User: The target is the putative ubiquitin thioesterase otu1 from Schizosaccharomyces pombe.

Target sequence: MSSLRLRLKYENQSAVETVEANATVGSFLDLVAAKFSLPRNSIALKFGFPPQDIPLVNSDVPLSTLVSSGQQILVLKNAATSFSTNEPAKPPIPNAATKPTFPPQTEISNPPAVSHQSKNTSQDPPYVSTPIGDIALRVMPDDNSCLFRALSKPLGFSPYELREIVANQVLSNPDIYSTAILGKPSIEYASWIRKETSWGGYIELSILSSHFGVEICSVDVKTGRVDSYNPQPATGQRTYIVYSGIHYDLAALAAVLWDTDVDVVLFDASDVTITPYVQQLASLLKNMHYYTDTASFSIRCTICGTGLVGEKDATAHALATGHTQFGEY

Starting nanobody binder, numbered sequentially: DVQLVESGGGLVQPGGSLRLSCAASGFTFSHYDVGWFRQAPGKEREFIGAISGGGSYTYYADSVKGRFTISRDNSKNTLYLQMNSLRPEDTAVYYCAADFGTSYEWRSPTAYDYWGQGTLVTVSS

Predicted starting complex, target first:
């Protein structure tokens, strides 16, 4: 009861600090400034999820009235007037998808490796330089949650939480999410999408876009095509994901290529210049062969959505997973 | 309050094995990715590996691939690191960490929201 245990995060540094329960915002700010060797006047502090500002103007306020023990405090430099635009508040209301771009993702063991993604400080991600800065690819872990991982930063929720949002929307709107649309009853679909091994696609993109009021643009690496998931109502914000045939990654405006904490991942939906920039990134990625040609798949597992090539692949999939229902791709 | 507590560190001879545990509390453990990092004296924290919330996916740094195994027991809220074929360069403080999903640099310490205090592993003859 006599102290707060807080995790401080500044750039690539993390530290756990224990402060007295009666510590003020002002005394905490002094501690942070000393800890990271930062000018006191250049520091902004955020806490919680989604990150919220700690008001610094009331320096006599006990820190314990604002934060709880065990919370992370984000330490930012050069916050002279206002907060970064890349961590907005949660948007409202869902809407349904208008276009299917749902190729199945298999449990493929050898996706394209972007070698620079494995080294945080020694290699740059794929990026293009534009008049507004660098548009960079932020590569997601190679698993079946990649869609949800790509959307976690722009939407402000973990992959688990995003899957729960989808499941709850499906259950709450069975007239919209019928068996005809889902390929299975809404109760079964909700249970299925909650599993971390279930690959998300256009249904999930449509639901998340409408739930948050954020336009989601999926840019296809192979074709350069943009599939837009348009919410109703809309917050006027847009995010971009990059689709490589079996994998989703995030496009970000990277103020610092090696520091994703300062990425801009939400854009004004009325800004017509951003989409062409992301298409330039997609063109770069196409030249690097950063895509899977899903046109070669002949069948799809209707239980998990996995794309399969021929009867041998279908048999192997059935033996590995127990899934025996297949449809055309 | 979110807590992560490592245990099982100690002194071990080169070529030996050691199993670390990380007990989690204050959050629904199975909902989140968790991982292991290490920090040798004078160096930055190094990613060791991570495991998805349900345990279906594991990821390893090249330096430990084939020697270390990450697992979790969601019924016990515990993360494990089995370390085999230990070498003197594996000497470090080992940390467990939880990723609540708002950062996508999952090999970076900045992706992890909560950390344990660490447990020391010394590999020395």
């Amino acid at each position: 009861m006599s102290s707060l245990r807080l995790r401080l995060k500044y750039e690539n540094q993390s530290a756990v600090e224990t402060v007295e329960a009666n510590a003020t915002v002002g005394s905490f700010l002094d501690l942070v400034a000393a800890k990271f060797s930062l000018p006191r006047n250049s520091i902004a502090l955020k806490f919680g999820f989604p990150p919220q500002d700690i008001p610094l103007v009331n320096s006599d306020v006990p820190l314990s009235t604002l934060v709880s023990s065990g919370q992370q405090i984000l330490v930012l430099k050069n916050a002279a007037t206002s907060f970064s635009t890349n961590e907005p508040a949660k948007p409202p209301i869902p809407n349904a998808a208008t276009k299917p771009t749902f190729p199945p993702q298999t449990e493929i063991s050898n996706p394209p490796a972007v070698s620079h993604q494995s080294k945080n400080t020694s290699q740059d991600p794929p990026y293009v330089s534009t008049p507004i800065g660098d548009i960079a690819l932020r590569v997601m872990p190679d698993d079946n949650s990649c869609l949800f991982r790509a959307l976690s930063k722009p939407l402000g929720f973990s992959p688990y939480e995003l899957r729960e949002i989808v499941a709850n929307q499906v259950l709450s709107n069975p007239d919209i999410y019928s068996t005809a649309i889902l390929g299975k009853p809404s109760i079964e679909y909700a249970s299925w999408i909650r599993k971390e091994t279930s690959w998300g696609g256009y249904i999930e993109l449509s639901i998340l876009s409408s739930h948050f009021g954020v336009e989601i643009c999926s840019v296809d690496v192979k074709t350069g095509r943009v599939d837009s998931y348009n919410p109703q109502p809309a917050t006027g914000q847009r995010t971009y994901i990059v689709y490589s045939g079996i994998h989703y990654d995030l496009a970000a405006l990277a103020a610092v290529l090696w520091d994703t904490d300062v990425d801009v991942v939400l854009f004004d939906a009325s800004d017509v210049t951003i989409t062409p920039y992301v298409q330039q990134l997609a063109s770069l990625l196409k030249n690097m062969h950063y895509y899977t040609d899903t046109a070669s798949f002949s069948i799809r597992c209707t239980i998990c959505g996995t794309g399969l090539v021929g009867e041998k692949d279908a048999t192997a999939h059935a033996l590995a997973t127990g899934h025996t229902q297949f449809g055309e791709y | 309050d979110v807590q992560l507590v490592e245990s099982g560190g100690g002194l071990v001879q080169p070529g030996g094995s050691l199993r670390l545990s990380c007990a989690a509390s204050g959050f629904t453990f199975s909902h989140y990715d968790v991982g292991w990092f290490r920090q040798a004296p004078g160096k930055e924290r190094e990613f060791i590996g991570a495991i998805s919330g349900g345990g279906s996916y594991t990821y390893y740094a090249d330096s430990v691939k084939g020697r270390f195994t990450i697992s979790r027991d969601n019924s016990k809220n515990t993360l494990y690191l089995q370390m085999n074929s230990l070498r003197p360069e594996d000497t470090a403080v080992y940390y467990c960490a939880a990723d609540f999903g708002t950062s996508y640099e999952w090999r970076s310490p900045t992706a992890y929201d909560y950390w344990g205090q660490g447990t020391l592993v010394t590999v020395s003859s």

Every structure and binding outcome here comes from computation rather than experiment.

What do the binder edits A50E, D62V and V64E do to binding?

Reply: Predicted binding becomes far weaker, so the starting sequence remains the working design. Position 50 in CDR2 and framework positions 62 and 64 have no lasting target contact before or after. The binder shifts, gaining hydrogen bonds to target E161 and T260 while its Y59 leaves target P141. These contacts don't explain so large a drop.

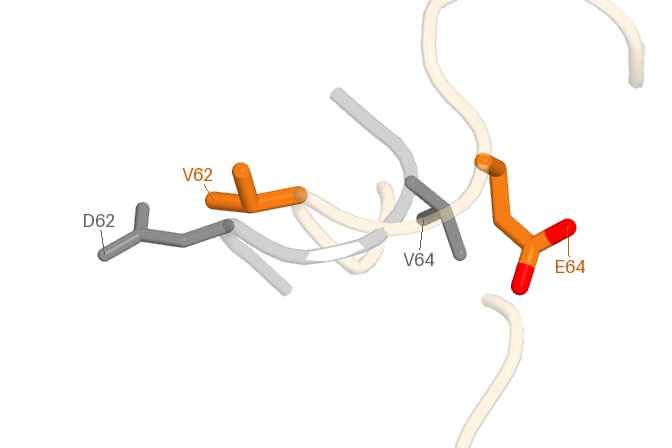
The D62V and V64E edits, with old side chains gray and new ones orange; target residues, blue in other close-ups, are too distant to appear. The close-ups each come from a single predicted structure, whose polar contacts are dashed; some don't hold up in repeat predictions, and the text doesn't count them.

User: Is the mutant with A50L, D62V and V64E an improvement or a regression?

Reply: Neither; it is predicted to be on par, and the working design stays. The pose shifts, but the edited residues still don't engage the target. Only position 50 differs from the previous mutant, which suggests that it tolerates a hydrophobic side chain much better than a negative charge.

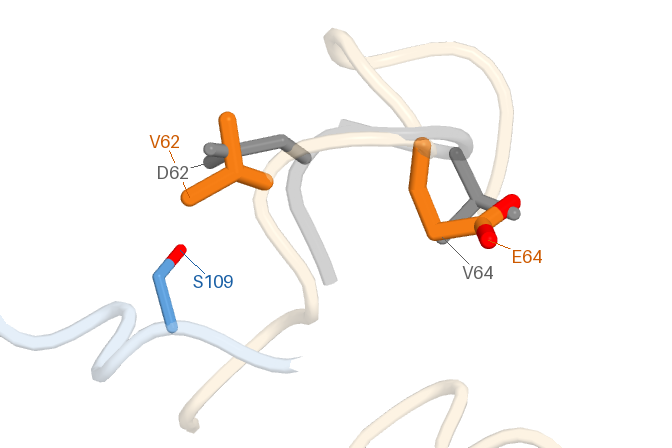
D62V and V64E with target S109, the old binder overlaid on the new pose.

User: What happens to affinity with Y57W, T102Q and S103Q?

Reply: Predicted affinity falls, so the edits are dropped. In CDR2, Y57 lies against target D143, N144, E196 and T197 and hydrogen-bonds to N144. The bulkier W57 sits against target P141, D143 and R149, and binder Y59 loses its P141 contact and D143 hydrogen bond. The CDR3 glutamines add hydrogen bonds to target G156, T260 and D261, which may not repay the CDR2 rearrangement.

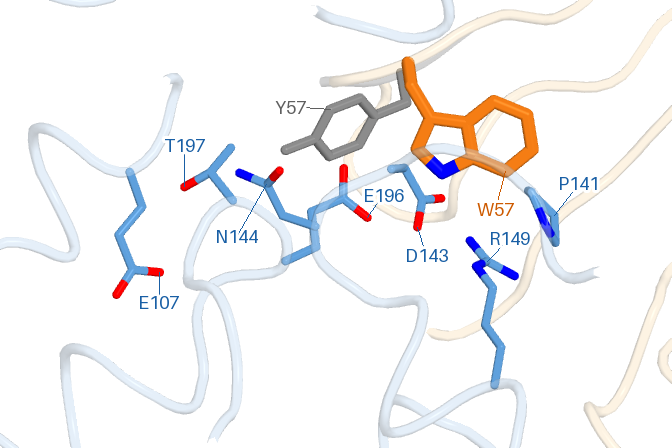
Y57W with target E107, P141, D143, N144, R149, E196 and T197.

User: Does the nanobody bind better with D62V, V64E, S103D and W106Y?

Reply: Yes, it is predicted to, and this mutant becomes the working design. In CDR3, S103 only grazes target T260 and D261, whereas D103 forms a salt bridge with target K153, despite lying near the negative D261. Y106 rests on target P141 as the tryptophan does, and the framework edits make no stable contact. The salt bridge plausibly helps, but no edit is tested alone.

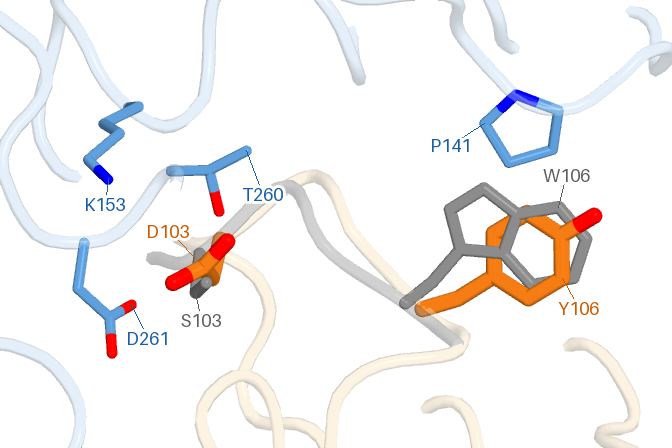
W106Y and S103D with target P141, K153, T260 and D261, the old binder overlaid.

User: Classify the mutant with G54E, D103S and T110R as affinity-enhancing, affinity-reducing or neutral.

Reply: Neutral in the predictions, so it isn't adopted. E54 in CDR2 keeps the backbone hydrogen bond to target E196 and adds packing, though between like charges. In CDR3, R110 trades threonine's hydrogen bond to target D261 for a salt bridge with target D259, while S103 gives up the bridge to target K153. Gains and losses may cancel.

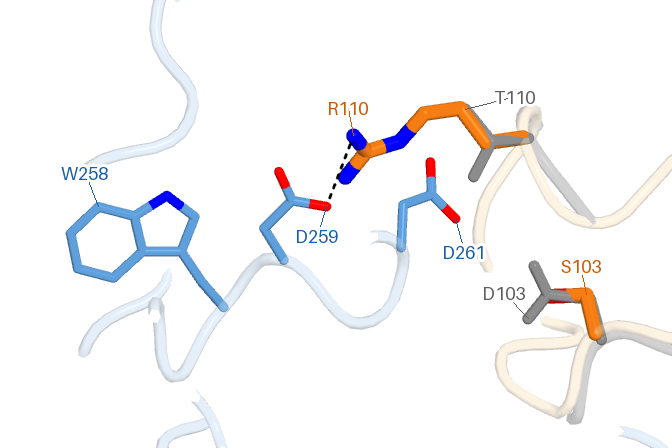
T110R and D103S with target W258, D259 and D261, the old binder overlaid.

User: Does the E105Y mutant lose or gain affinity?

Reply: Neither, by prediction, and the working design keeps E105. This CDR3 glutamate just brushes target T260. In a shifted pose, the tyrosine lies along target A97 to P100 and hydrogen-bonds to target N120 and the K99 backbone. The binder's framework also gains contacts, while its Y59 loses packing against target D143. The added contacts bring no evident benefit.

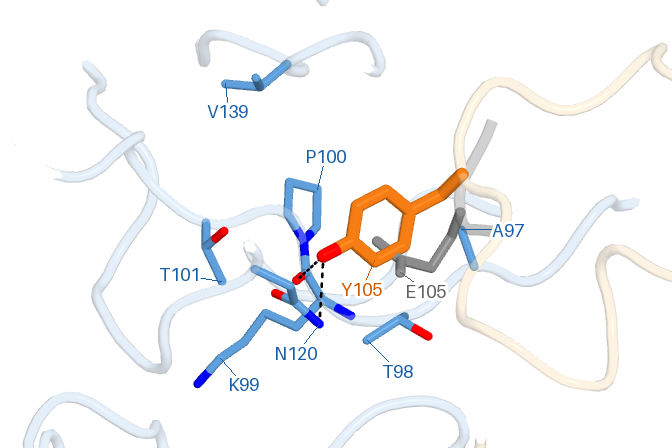
E105Y with target A97 to T101, N120 and V139, the old binder overlaid.

User: What consequence do D99Y and D103S have for binding?

Reply: Modelled binding probably becomes weaker, so neither is kept. In CDR3, D99 has no regular target contact, and Y99 only skims target K99 and R149. S103 exchanges the bridge to target K153 for a hydrogen bond to target T260. Binder V2 picks up target F102 and P103, but the hydrogen bonds from binder H31 to target Y160 and binder Y104 to target D263 disappear, which may matter more.

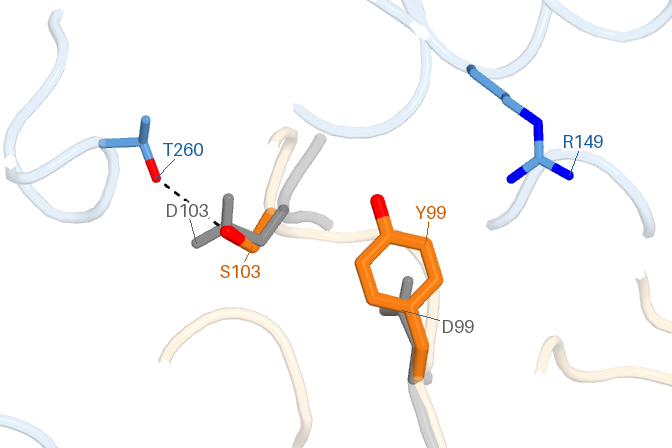
D103S and D99Y with target R149 and T260, the old binder overlaid.

User: Are G54E, A98K and T110R together an improvement or a regression?

Reply: A predicted improvement, and all three join the working design. E54 keeps glycine's backbone bond to target E196 and adds packing and another hydrogen bond there, despite their like charges. R110 replaces a hydrogen bond to target D261 with salt bridges to D259 and D261, suiting that acidic patch, and its backbone bonds to target K9 and Q72. K98 in CDR3, like the alanine, has no persistent target contact. The earlier neutral mutant also has G54E and T110R, so the difference lies in adding K98, retaining D103, or both.

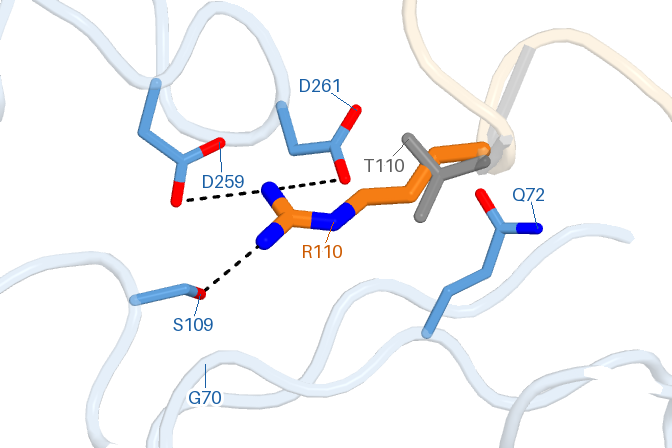
T110R with target G70, Q72, S109, D259 and D261, the old binder overlaid.

User: What happens to affinity when E54G, D103S and Y106F are introduced?

Reply: Computed affinity probably falls, and the working design is unchanged. G54 retains only the backbone bond to target E196. S103 loses the aspartate's salt bridge, which in the working design is with target K9. F106 still rests on target P141, so the two reversions are the likelier causes.

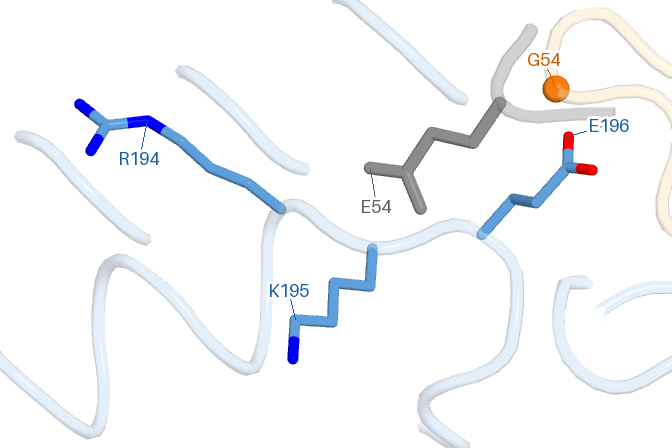
E54G with target R194, K195 and E196.

User: Is binding better with D33E and Y106F?

Reply: No, it is predicted to be about the same, so neither edit is carried forward. E33 in CDR1 preserves the salt bridge with target R149, while its acidic neighbour on the target changes from E196 to D143. F106 preserves the contact with target P141. Some contacts change elsewhere, but the charge at 33 and the ring at 106 seem to matter more than the exact residues.

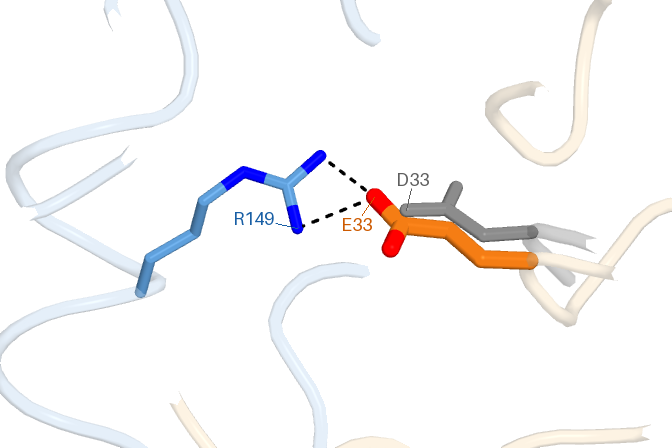
D33E with target R149.

User: Is the mutant with D33W, E54Y and Y104Q affinity-enhancing, affinity-reducing or neutral?

Reply: Strongly affinity-reducing by prediction, and it is set aside. The mutant can't be placed reliably, so its new contacts are unknown. It removes the charge that pairs with target R149 and the glutamate lying against target E196. It also removes Y104 in CDR3, which nestles among target R138, M140, K153, L250 and T260 and hydrogen-bonds to D263. Any of these losses could contribute.

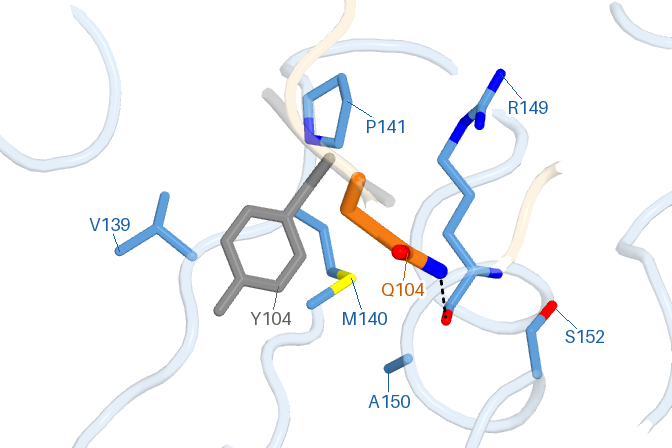
Y104Q with target V139, M140, P141, R149, A150 and S152, the old binder overlaid.

User: Does G53Y bring a loss or a gain in affinity?

Reply: A predicted gain, and it enters the working design. G53 in CDR2 offers only a backbone hydrogen bond to target E196. Y53 keeps that bond, packs against target Y160 and E196, and hydrogen-bonds to target R163. This lone edit earns the credit, probably because its ring fills available space while its hydroxyl can reach a polar partner.

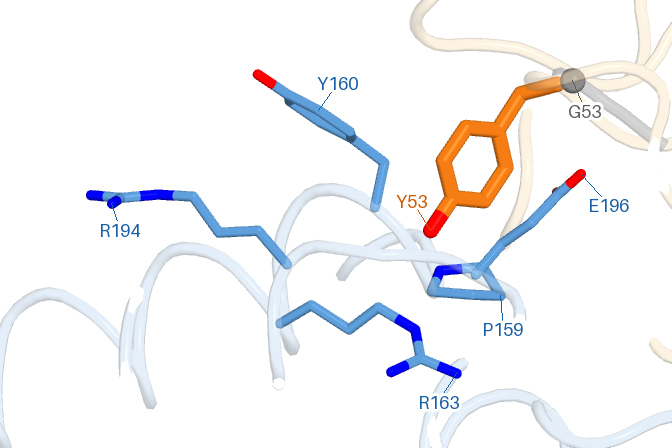
G53Y with target P159, Y160, R163, R194 and E196.

User: What does H31S do to binding?

Reply: Binding is expected to weaken, so H31 stays. This CDR1 histidine both leans on target Y160 and hydrogen-bonds to it. Serine still touches Y160 but loses the bond, perhaps because it is too short. Binder Y57 also loses its hold on target N144, and new contacts from binder T58 and F100 apparently don't compensate.

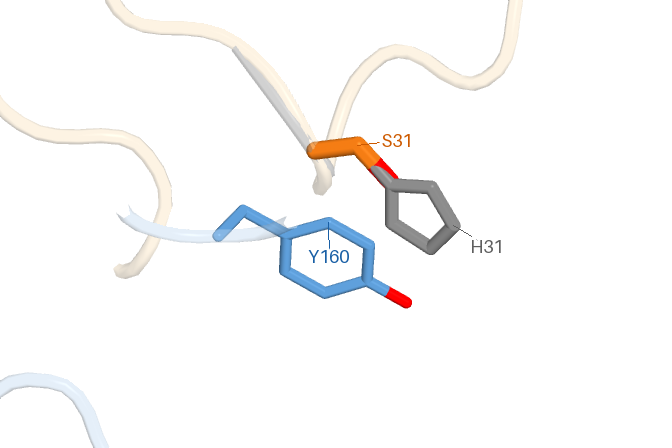
H31S with target Y160, the old binder overlaid.

User: Is the mutant with Y53K, S56Y and Y57L an improvement or a regression?

Reply: A large predicted regression, so the working design stands. No trustworthy pose emerges, leaving only the old contacts as a guide. All three original CDR2 residues touch target E196, with Y53 also reaching target Y160 and R163, and Y57 reaching target D143, N144 and T197. Removing both rings while enlarging S56 plausibly disrupts this close fit, though the blame can't be divided.

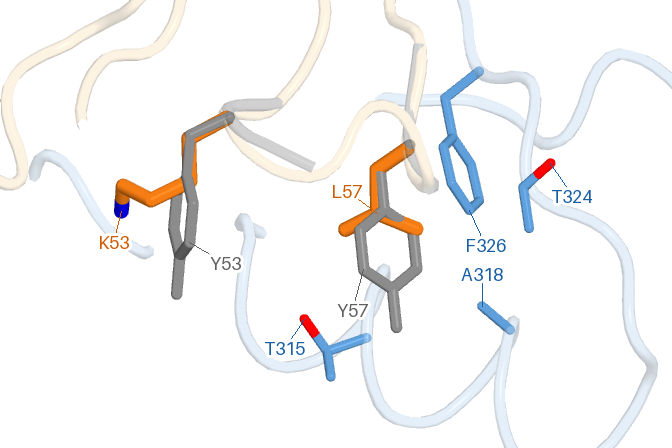
Y57L and Y53K with target T315, A318, T324 and F326, the old binder overlaid.

User: Which design is best overall?

Reply: The working design carrying G53Y, G54E, D62V, V64E, A98K, S103D, W106Y and T110R. It is predicted to bind far better than the start, with a confidently modelled interface.

Final sequence: DVQLVESGGGLVQPGGSLRLSCAASGFTFSHYDVGWFRQAPGKEREFIGAISYEGSYTYYAVSEKGRFTISRDNSKNTLYLQMNSLRPEDTAVYYCAKDFGTDYEYRSPRAYDYWGQGTLVTVSS

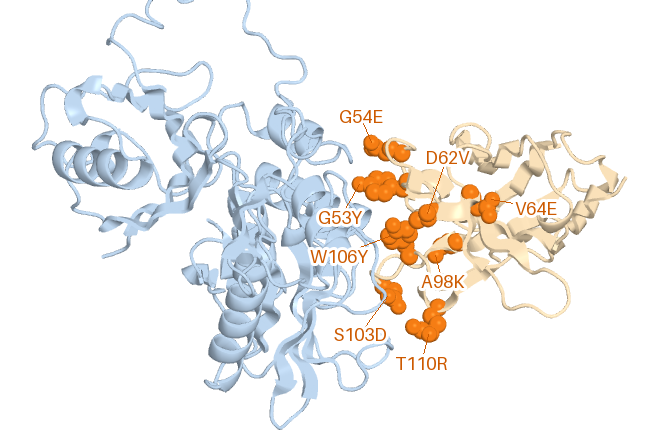
The final complex, with the target pale blue, the binder pale orange and side chains that differ from the start as orange spheres.

User: What does this target want from a binder?

Reply: The predictions favor a CDR2 that surrounds target E196 with hydrogen bonds from its backbone and from S52 and S56. Tyrosines extend that surface, with binder Y53 against target Y160 and R163, Y57 against D143 and N144, and Y59 against P141 and D143. In CDR1, they favor histidine at 31 for target Y160 and an acid at 33 for target R149.

In CDR3, the favored design has Y104 against target M140 and L250, an aromatic ring at 106 on target P141, and R110 by the acidic target D259 and D261. Binder E54, K98 and D103 arrive in improved mutants, but their separate contributions are unresolved, and D103 has no salt bridge in the final model.

The predictions argue against glutamate at binder position 50, serine at 31, and combined edits that replace Y57 or Y104. They also show that extra contacts need not help when established ones are lost.